Substitutions in a minibinder against the endoribonuclease YbeY

The starting design was an 82-residue helical minibinder, modelled with its first and fourth helices and an intervening loop against YbeY from a Rhodospirillaceae bacterium. All structures and outcomes described here came from computation, and none was measured in a laboratory.

Target sequence: MSTKVETFVQIKDSRWLTALPGVEGLCQQAAAAAWHATLSEEDTYEATIVLADDNFIAQLNHDFRQQNKPTNVLSFPTDEAARLVPEGVKETPSLGDVVIAFETTQSEAPDDLADHLGHLVVHGCLHLLGYDHEADGEAANMETLEIKILAGLGITDPYLEITNN

Starting binder sequence: SDEEVRRLIDDIIREAEMRSKRFGRSREPYIKLLNFMKEVKGKSPEEQKRILLENLEEYIEQFKEFPVIKAGLKLLLEELRQ

Backbone model:
């Protein structure tokens, strides 16, 4: 069964395609896993994954003052008023946009860009749905859900402790 | 630079085109922006600058609730004002 969220991918930086030729499908698969884990089959939405660069994210930070979250990804949930659809008008409401910066994402995972991107897409999608990790209890809940979703995608737990002596 | 302005125009066209294919009333502002930007793309750099400086702030206000397209419009405006 597929979710009823149509996930669009906008590629604003061609380096995403050079580094990951299948990047659109990867983003759509990661987002679909997040939607499947969190939304009912009766929900109909759209969402956009924006594959951008650091400069584009800096403009967004300037405009909207994102919370203390990874600078490699920003989530912009749709305004609640913008989700209201007049009776009798067919419109697919938007969950919002997830924006991911190429340079920062690549520098964080030089050997595993695809898995890291998959994680950031899931993370950003959960933020669109109102999940948060600023408080310890909320962080544990969101991280547990992320780990479960990522496991279904074949992506290892990004929160594993790695210690070098 | 004229090269960066062209890149930003093309970027806005791609985004507006993608978003204009969505269902509902929210797509009409993107259709209007797309048509405007396609017309601008066909102009000389001097005409592009004049037309964009006259019109971009109105589009930025129209899209104030849509962060991603707004950011692209603002980047273009900043480039033209340099």
């Amino acid at each position: 069964m597929s979710t009823k969220v149509e996930t669009f991918v906008q590629i604003k930086d061609s380096r995403w395609l050079t580094a990951l030729p299948g990047v659109e499908g990867l983003c759509q698969q990661a987002a679909a896993a997040a939607w499947h884990a969190t939304l009912s089959e009766e929900d109909t939405y759209e969402a956009t994954i924006v594959l951008a660069d650091d400069n584009f994210i800096a403009q967004l930070n300037h405009d909207f003052r994102q919370q203390n979250k990874p600078t490699n990804v920003l989530s912009f949930p749709t305004d609640e008023a913008a989700r209201l659809v007049p009776e009798g008008v067919k419109e697919t409401p938007s969950l919002g946009d997830v924006v991911i910066a190429f340079e920062t994402t690549q520098s964080e995972a030089p050997d595993d860009l695809a898995d890291h991107l998959g994680h950031l897409v899931v993370h950003g999608c959960l933020h669109l749905l109102g999940y948060d990790h600023e408080a310890d209890g909320e962080a544990a809940n969101m991280e547990t859900l992320e780990i479960k979703i990522l496991a279904g995608l074949g992506i290892t737990d990004p929160y594993l402790e790695i210690t070098n002596n | 630079s004229d090269e960066e302005v062209r890149r930003l125009i093309d970027d806005i066209i791609r985004e507006a085109e993608m978003r204009s294919k969505r269902f509902g009333r929210s797509r009409e502002p993107y259709i209007k922006l797309l048509n405007f930007m396609k017309e601008v793309k066909g102009k000389s750099p001097e005409e592009q600058k004049r037309i964009l400086l006259e019109n971009l702030e109105e589009y930025i206000e129209q899209f104030k609730e849509f962060p991603v397209i707004k950011a692209g419009l603002k980047l273009l405006l900043e480039e033209l004002r340099q």

The binder's first helix and the loop after it lay along the target's strands, forming salt bridges with target Lys12, Glu46 and Asp97. Its fourth helix met a largely nonpolar surface that included target Phe56, Leu60, Phe64 and Phe76. In each round, a script altered the best design so far, the incumbent, and the variant was compared with it.

Round 1 changed the binder's phenylalanine 23 to leucine, in a loop where the ring only grazed target Glu91 and Thr92. What followed for predicted binding was enhancement. Leucine brushed the same two residues, so the contacts did not explain the gain. The variant became the incumbent.

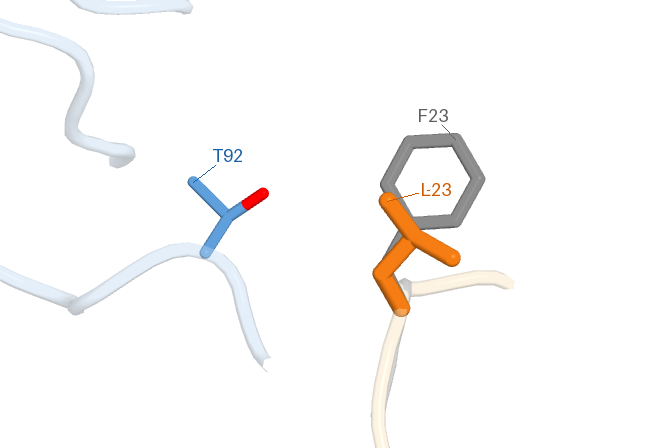
Phenylalanine 23 to leucine beside target Thr92, with the old side chain gray, the new one orange and the target's residues blue. Here and below, any dashes link polar atoms that lie close in one sampled model; the text follows the consensus of the predictions, so the two can differ.

Round 2 changed arginine 7 to lysine and glutamate 15 to alanine in the first helix. Arg7 had lightly touched target Lys12, while Glu15 formed a salt bridge with that lysine and packed against and hydrogen-bonded to target Gln10. The pair severely compromised predicted affinity. Lys7 kept a faint contact, but Ala15 hardly reached Gln10, which bonded to binder Arg19 instead. Losing the glutamate's charge and reach was the likelier cause, although neither substitution was tried alone.

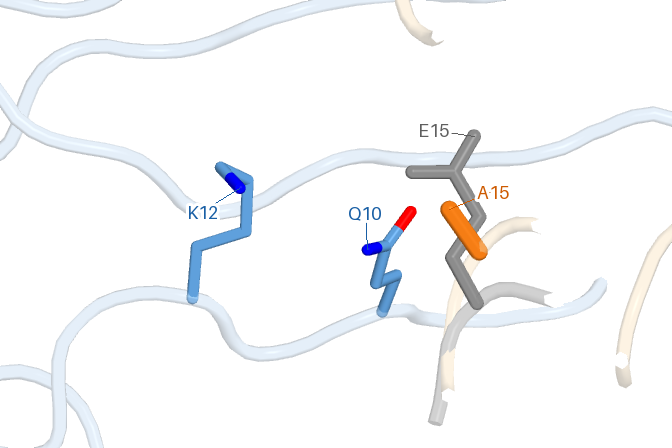
Glutamate 15 to alanine, with target Gln10 and Lys12.

Round 3 changed proline 67 to glycine in the fourth helix, where the proline rested against target Phe64 and Phe76. The binder bearing glycine was predicted to stick far worse than the incumbent, and it could not be placed reliably on the target. Proline offers aromatic rings a compact nonpolar surface and restrains the backbone. Glycine does neither, which may account for the loss.

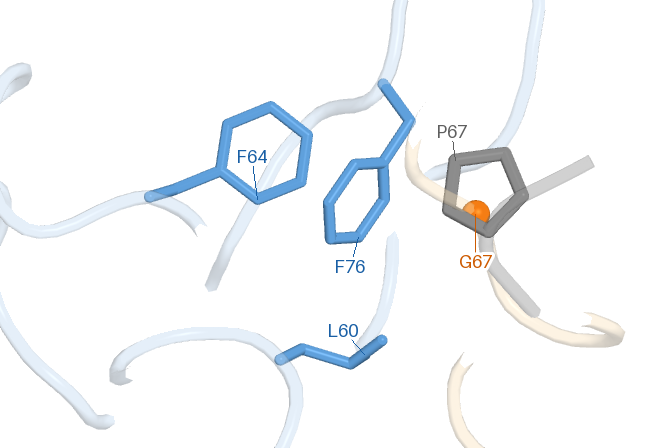
Proline 67 to glycine, with target Leu60, Phe64 and Phe76.

Round 4 changed lysine 70 to arginine, at a fourth-helix position with no consistent target contact. In this variant, predicted recognition of the target was about the same. Arginine formed a salt bridge with target Asp63, and binder Arg25 gained a backbone hydrogen bond involving target Glu91. Binder Lys74 already paired with Asp63 in the starting design, so a second partner perhaps had little to add. Lys70 was retained.

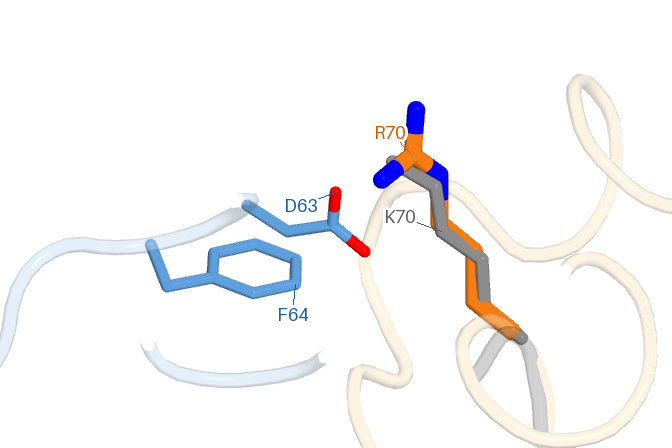
Lysine 70 to arginine, with target Asp63 and Phe64.

Round 5 changed glutamate 78 to lysine, farther along that helix, where the glutamate skimmed target Gln59. This charge reversal left the modelled interaction essentially alone. Lysine hydrogen-bonded to Gln59, but such a bond at the edge of an interface competes with water and may be worth little. The incumbent stood.

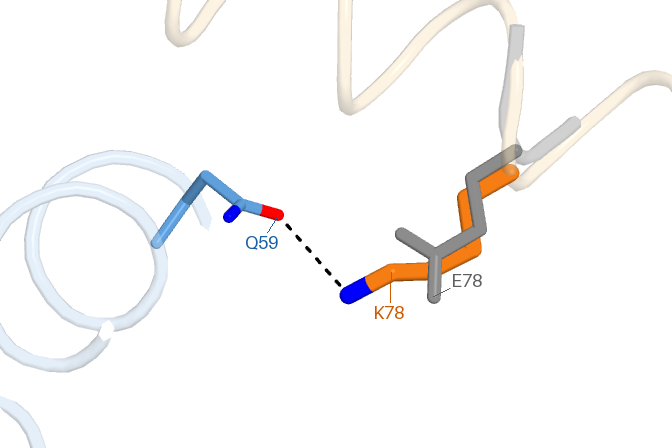
Glutamate 78 to lysine, with target Gln59.

Round 6 changed serine 26 to asparagine in the second helix and alanine 71 to tryptophan in the fourth. In the incumbent, Ser26 had no lasting target contact, whereas Ala71 nestled against target Phe56, Gln59 and Leu60. The result for predicted binding was severe impairment, with no trustworthy bound arrangement. A large indole probably could not fit where a methyl group had sat, though the asparagine might also have contributed.

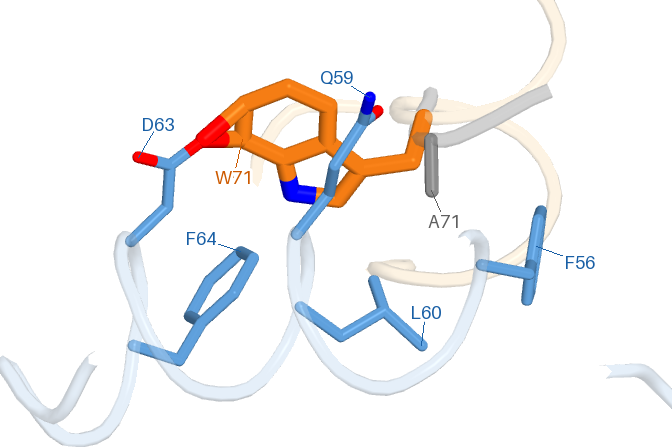
Alanine 71 to tryptophan, with target Phe56, Gln59, Leu60, Asp63 and Phe64.

Round 7 changed two loop residues, arginine 22 to leucine and arginine 25 to tyrosine. Arg22 had packed against target Phe8 and Glu46, with a salt bridge to Glu46 and a hydrogen bond to Thr48. Arg25 had bonded to the backbone of target Leu84 and leaned on Pro86. Together the substitutions reduced predicted affinity, and both were discarded. Leu22 preserved the packing without the polar bonds, and Tyr25 only brushed target Val85 and Glu91. Binder Glu65 also came close to the like-charged target Asp79. Arginine combines a stalk for packing with a charged tip, and this region seemed to use both, although the loss could not be assigned to either position.

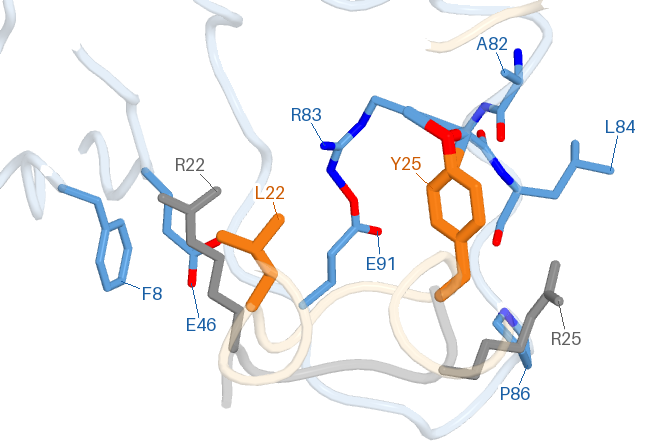
Arginine 22 to leucine and arginine 25 to tyrosine, with target residues including Phe8, Glu46, Leu84, Pro86 and Glu91.

Round 8 changed valine 68 to arginine in the fourth helix, where valine sat against target Val50, Phe56 and Asp97. This binder was expected to hold the target far less well than the incumbent, and no dependable complex emerged. Although Asp97 offered an opposite charge, the site was otherwise largely nonpolar, and burying a long, charged side chain there was probably too costly.

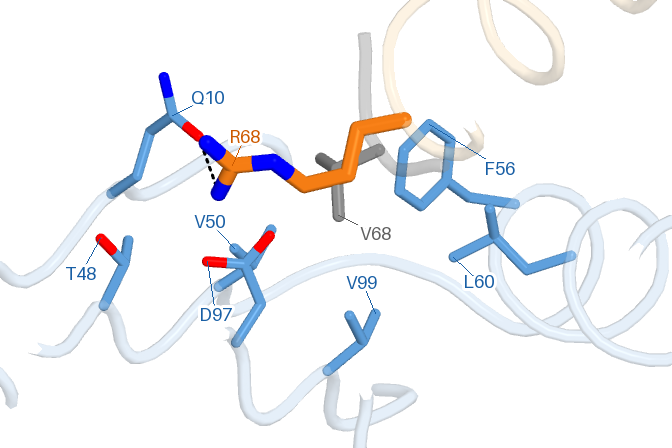
Valine 68 to arginine, with target residues including Val50, Phe56, Leu60 and Asp97.

Round 9 changed glutamate 15 to lysine and proline 67 to alanine. The glutamate had engaged target Gln10 and Lys12, and the proline target Phe64 and Phe76. Predicted recognition was much poorer, and the binder's position was uncertain. Lys15 would bring a positive charge toward Lys12, while Ala67 would offer the phenylalanines less surface. Either change could have been responsible.

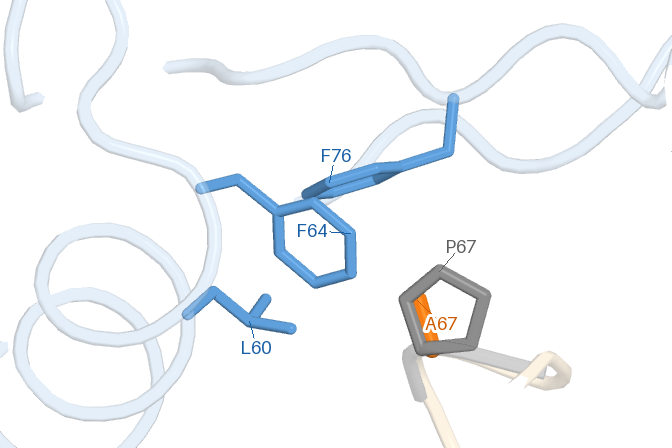
Proline 67 to alanine, with the variant laid onto the earlier design's pose beside target Leu60, Phe64 and Phe76.

Round 10 changed aspartate 11 to serine in the first helix and proline 29 to glutamine in the second. In the incumbent, Asp11 made only glancing contact with target Lys12, and Pro29 had no regular partner on the target. The pair strengthened the predicted interaction. Ser11 hydrogen-bonded to Lys12, and binder Arg7 gained a bond to that lysine's backbone, while Gln29 stayed clear of the interface. The small serine may have let the helix settle against Lys12, or removing a proline may have steadied the second helix. The effects were not separated, and both substitutions joined Leu23 in the new incumbent.

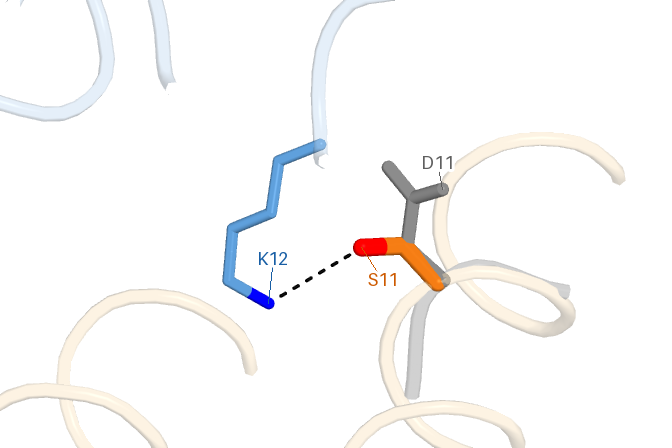
Aspartate 11 to serine, with target Lys12.

Round 11 changed arginine 14 to histidine in the first helix and alanine 71 to leucine in the fourth. Arg14 had grazed target Gln10 and Ile11, and Ala71 had packed against Phe56, Gln59 and Leu60. A large impairment of predicted binding followed. His14 made no stable contact, while Leu71 kept the alanine's neighbors. New contacts appeared with target Gln10, Thr48 and Thr92, but binder Arg7, Ser11 and Glu15 all lost their bonds to Lys12. The bulkier leucine may have shifted the binder, though the histidine, closer to those lost bonds, could also have been the cause.

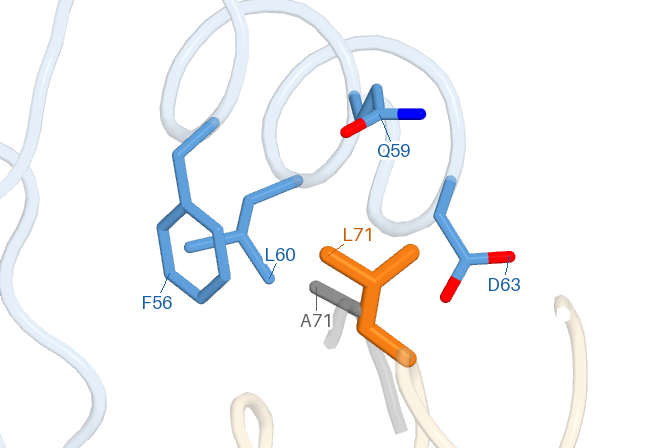
Alanine 71 to leucine, with target Phe56, Gln59, Leu60 and Asp63.

Round 12 changed serine 11 to arginine and, again, lysine 70 to arginine. Ser11 had hydrogen-bonded to target Lys12, and Lys70 now lightly touched target Asp63. The combination lowered predicted affinity and was dropped. Arg11 packed against Lys12, bonded to its backbone and formed a salt bridge with target Asp53, while Arg70 paired with Asp63. Binder Arg7, however, lost its own bond to the Lys12 backbone. Since Arg70 had been neutral in an earlier design, suspicion fell on Arg11, which may have displaced Arg7 and crowded positive charges together.

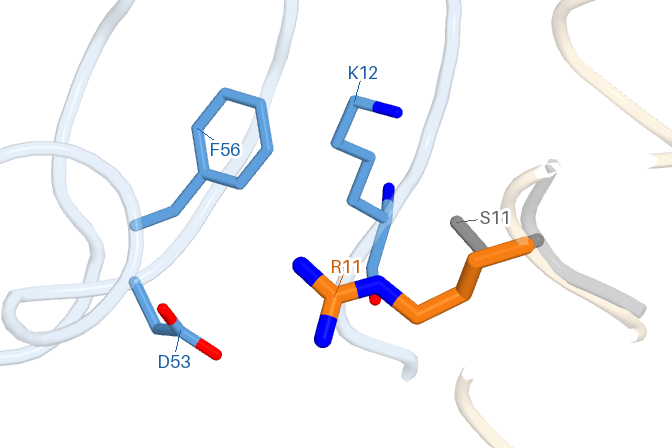
Serine 11 to arginine, with target Lys12, Asp53 and Phe56.

Round 13 changed leucine 75 to glutamine in the fourth helix, where leucine lay against target Phe56 and Gln59. The glutamine-bearing binder was predicted to stick worse than the incumbent. Gln75 retained only the Phe56 contact, and binder Ala71 also stopped packing against Gln59. Elsewhere, binder Arg7 and Arg25 lost their bonds to target Lys12 and Glu91, although Glu15 gained one to Gln10. A polar amide was probably a poorer cover than leucine for this nonpolar patch.

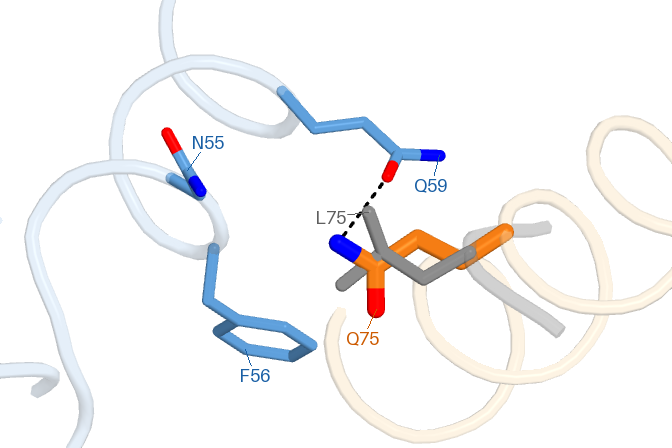
Leucine 75 to glutamine, with target Asn55, Phe56 and Gln59.

Round 14 changed alanine 71 to glycine, removing the methyl group that met target Phe56, Gln59 and Leu60. In the glycine variant, modelled recognition was poorer. All three contacts became faint, and binder Lys74 no longer packed against Gln59. Glycine probably left a gap and loosened the helix. Taken with the tryptophan and leucine variants, each of which carried a second substitution, this suggested a space sized for alanine.

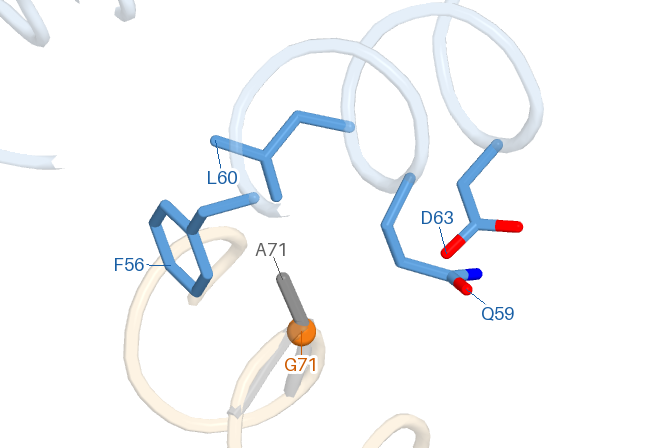
Alanine 71 to glycine, with target Phe56, Gln59, Leu60 and Asp63.

Round 15 changed proline 67 to leucine at the contact with target Phe64 and Phe76. This greatly weakened the predicted interaction. Leu67 packed against Phe76 but not Phe64, and binder Leu23 lost a contact it had acquired with target Lys90. Every variant lacking this proline had fared much worse, whether the replacement was smaller or larger, suggesting that its ring shape and backbone restraint mattered more than nonpolar bulk.

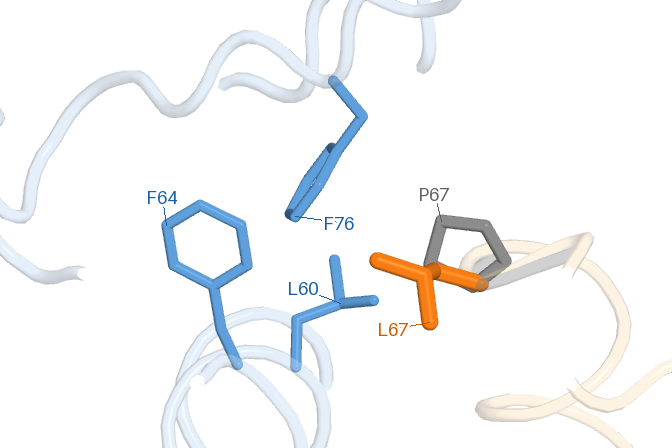
Proline 67 to leucine, with target Leu60, Phe64 and Phe76.

Round 16 changed methionine 18 to phenylalanine and arginine 19 to lysine in the first helix. Met18 had packed against target Phe8 and Gln10, and Arg19 had formed a salt bridge with target Asp97. The consequence for predicted binding was a steep decline. Phe18 touched only Phe8, Lys19 scarcely reached Asp97, and binder Arg22 lost its packing against Phe8. A rigid ring may have fitted the strand less well than flexible methionine, and lysine may have lacked the necessary reach, but their shares of the loss remained unknown.

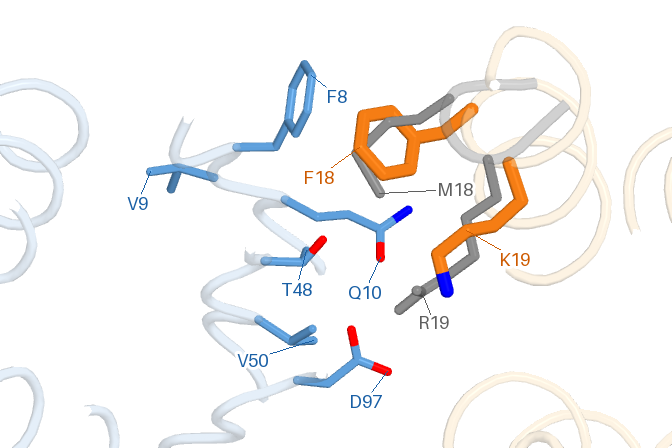
Methionine 18 to phenylalanine and arginine 19 to lysine, with target residues including Phe8, Gln10 and Asp97.

The best design overall was the incumbent from round 10, carrying aspartate 11 to serine, phenylalanine 23 to leucine and proline 29 to glutamine. It was predicted to bind far better than the starting design, with a confidently modelled interface.

Final binder sequence: SDEEVRRLIDSIIREAEMRSKRLGRSREQYIKLLNFMKEVKGKSPEEQKRILLENLEEYIEQFKEFPVIKAGLKLLLEELRQ

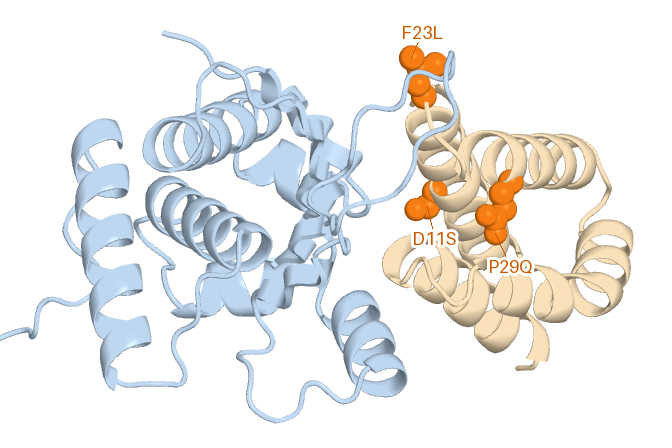
The whole final complex, with the target pale blue, the binder pale orange and the side chains that differ from the start as orange spheres.

Against this target, the predictions favored a closely fitted nonpolar face on the binder's fourth helix: proline at 67 against target Phe64 and Phe76, valine at 68 against Val50 and Phe56, alanine at 71 against Phe56, Gln59 and Leu60, and leucine at 75 over Phe56 and Gln59. Binder Lys74 bordered this face with a salt bridge to target Asp63.

Along the first helix and loop, they favored matched polar partners, though this evidence came mostly from paired substitutions. Binder Arg7, a small polar Ser11 and an acidic Glu15 gathered around target Lys12, while arginines at 19, 22 and 25 met target Asp97, Glu46 and Glu91. Flexible Met18 lay against target Phe8 and Gln10, and leucine was preferred to phenylalanine at 23. The changes to avoid were replacing Pro67, resizing Ala71, putting charge at 68 or polarity at 75, and stripping away the charged partners of the target's strands. Extra polar bonds from positions 70 and 78 brought no predicted advantage.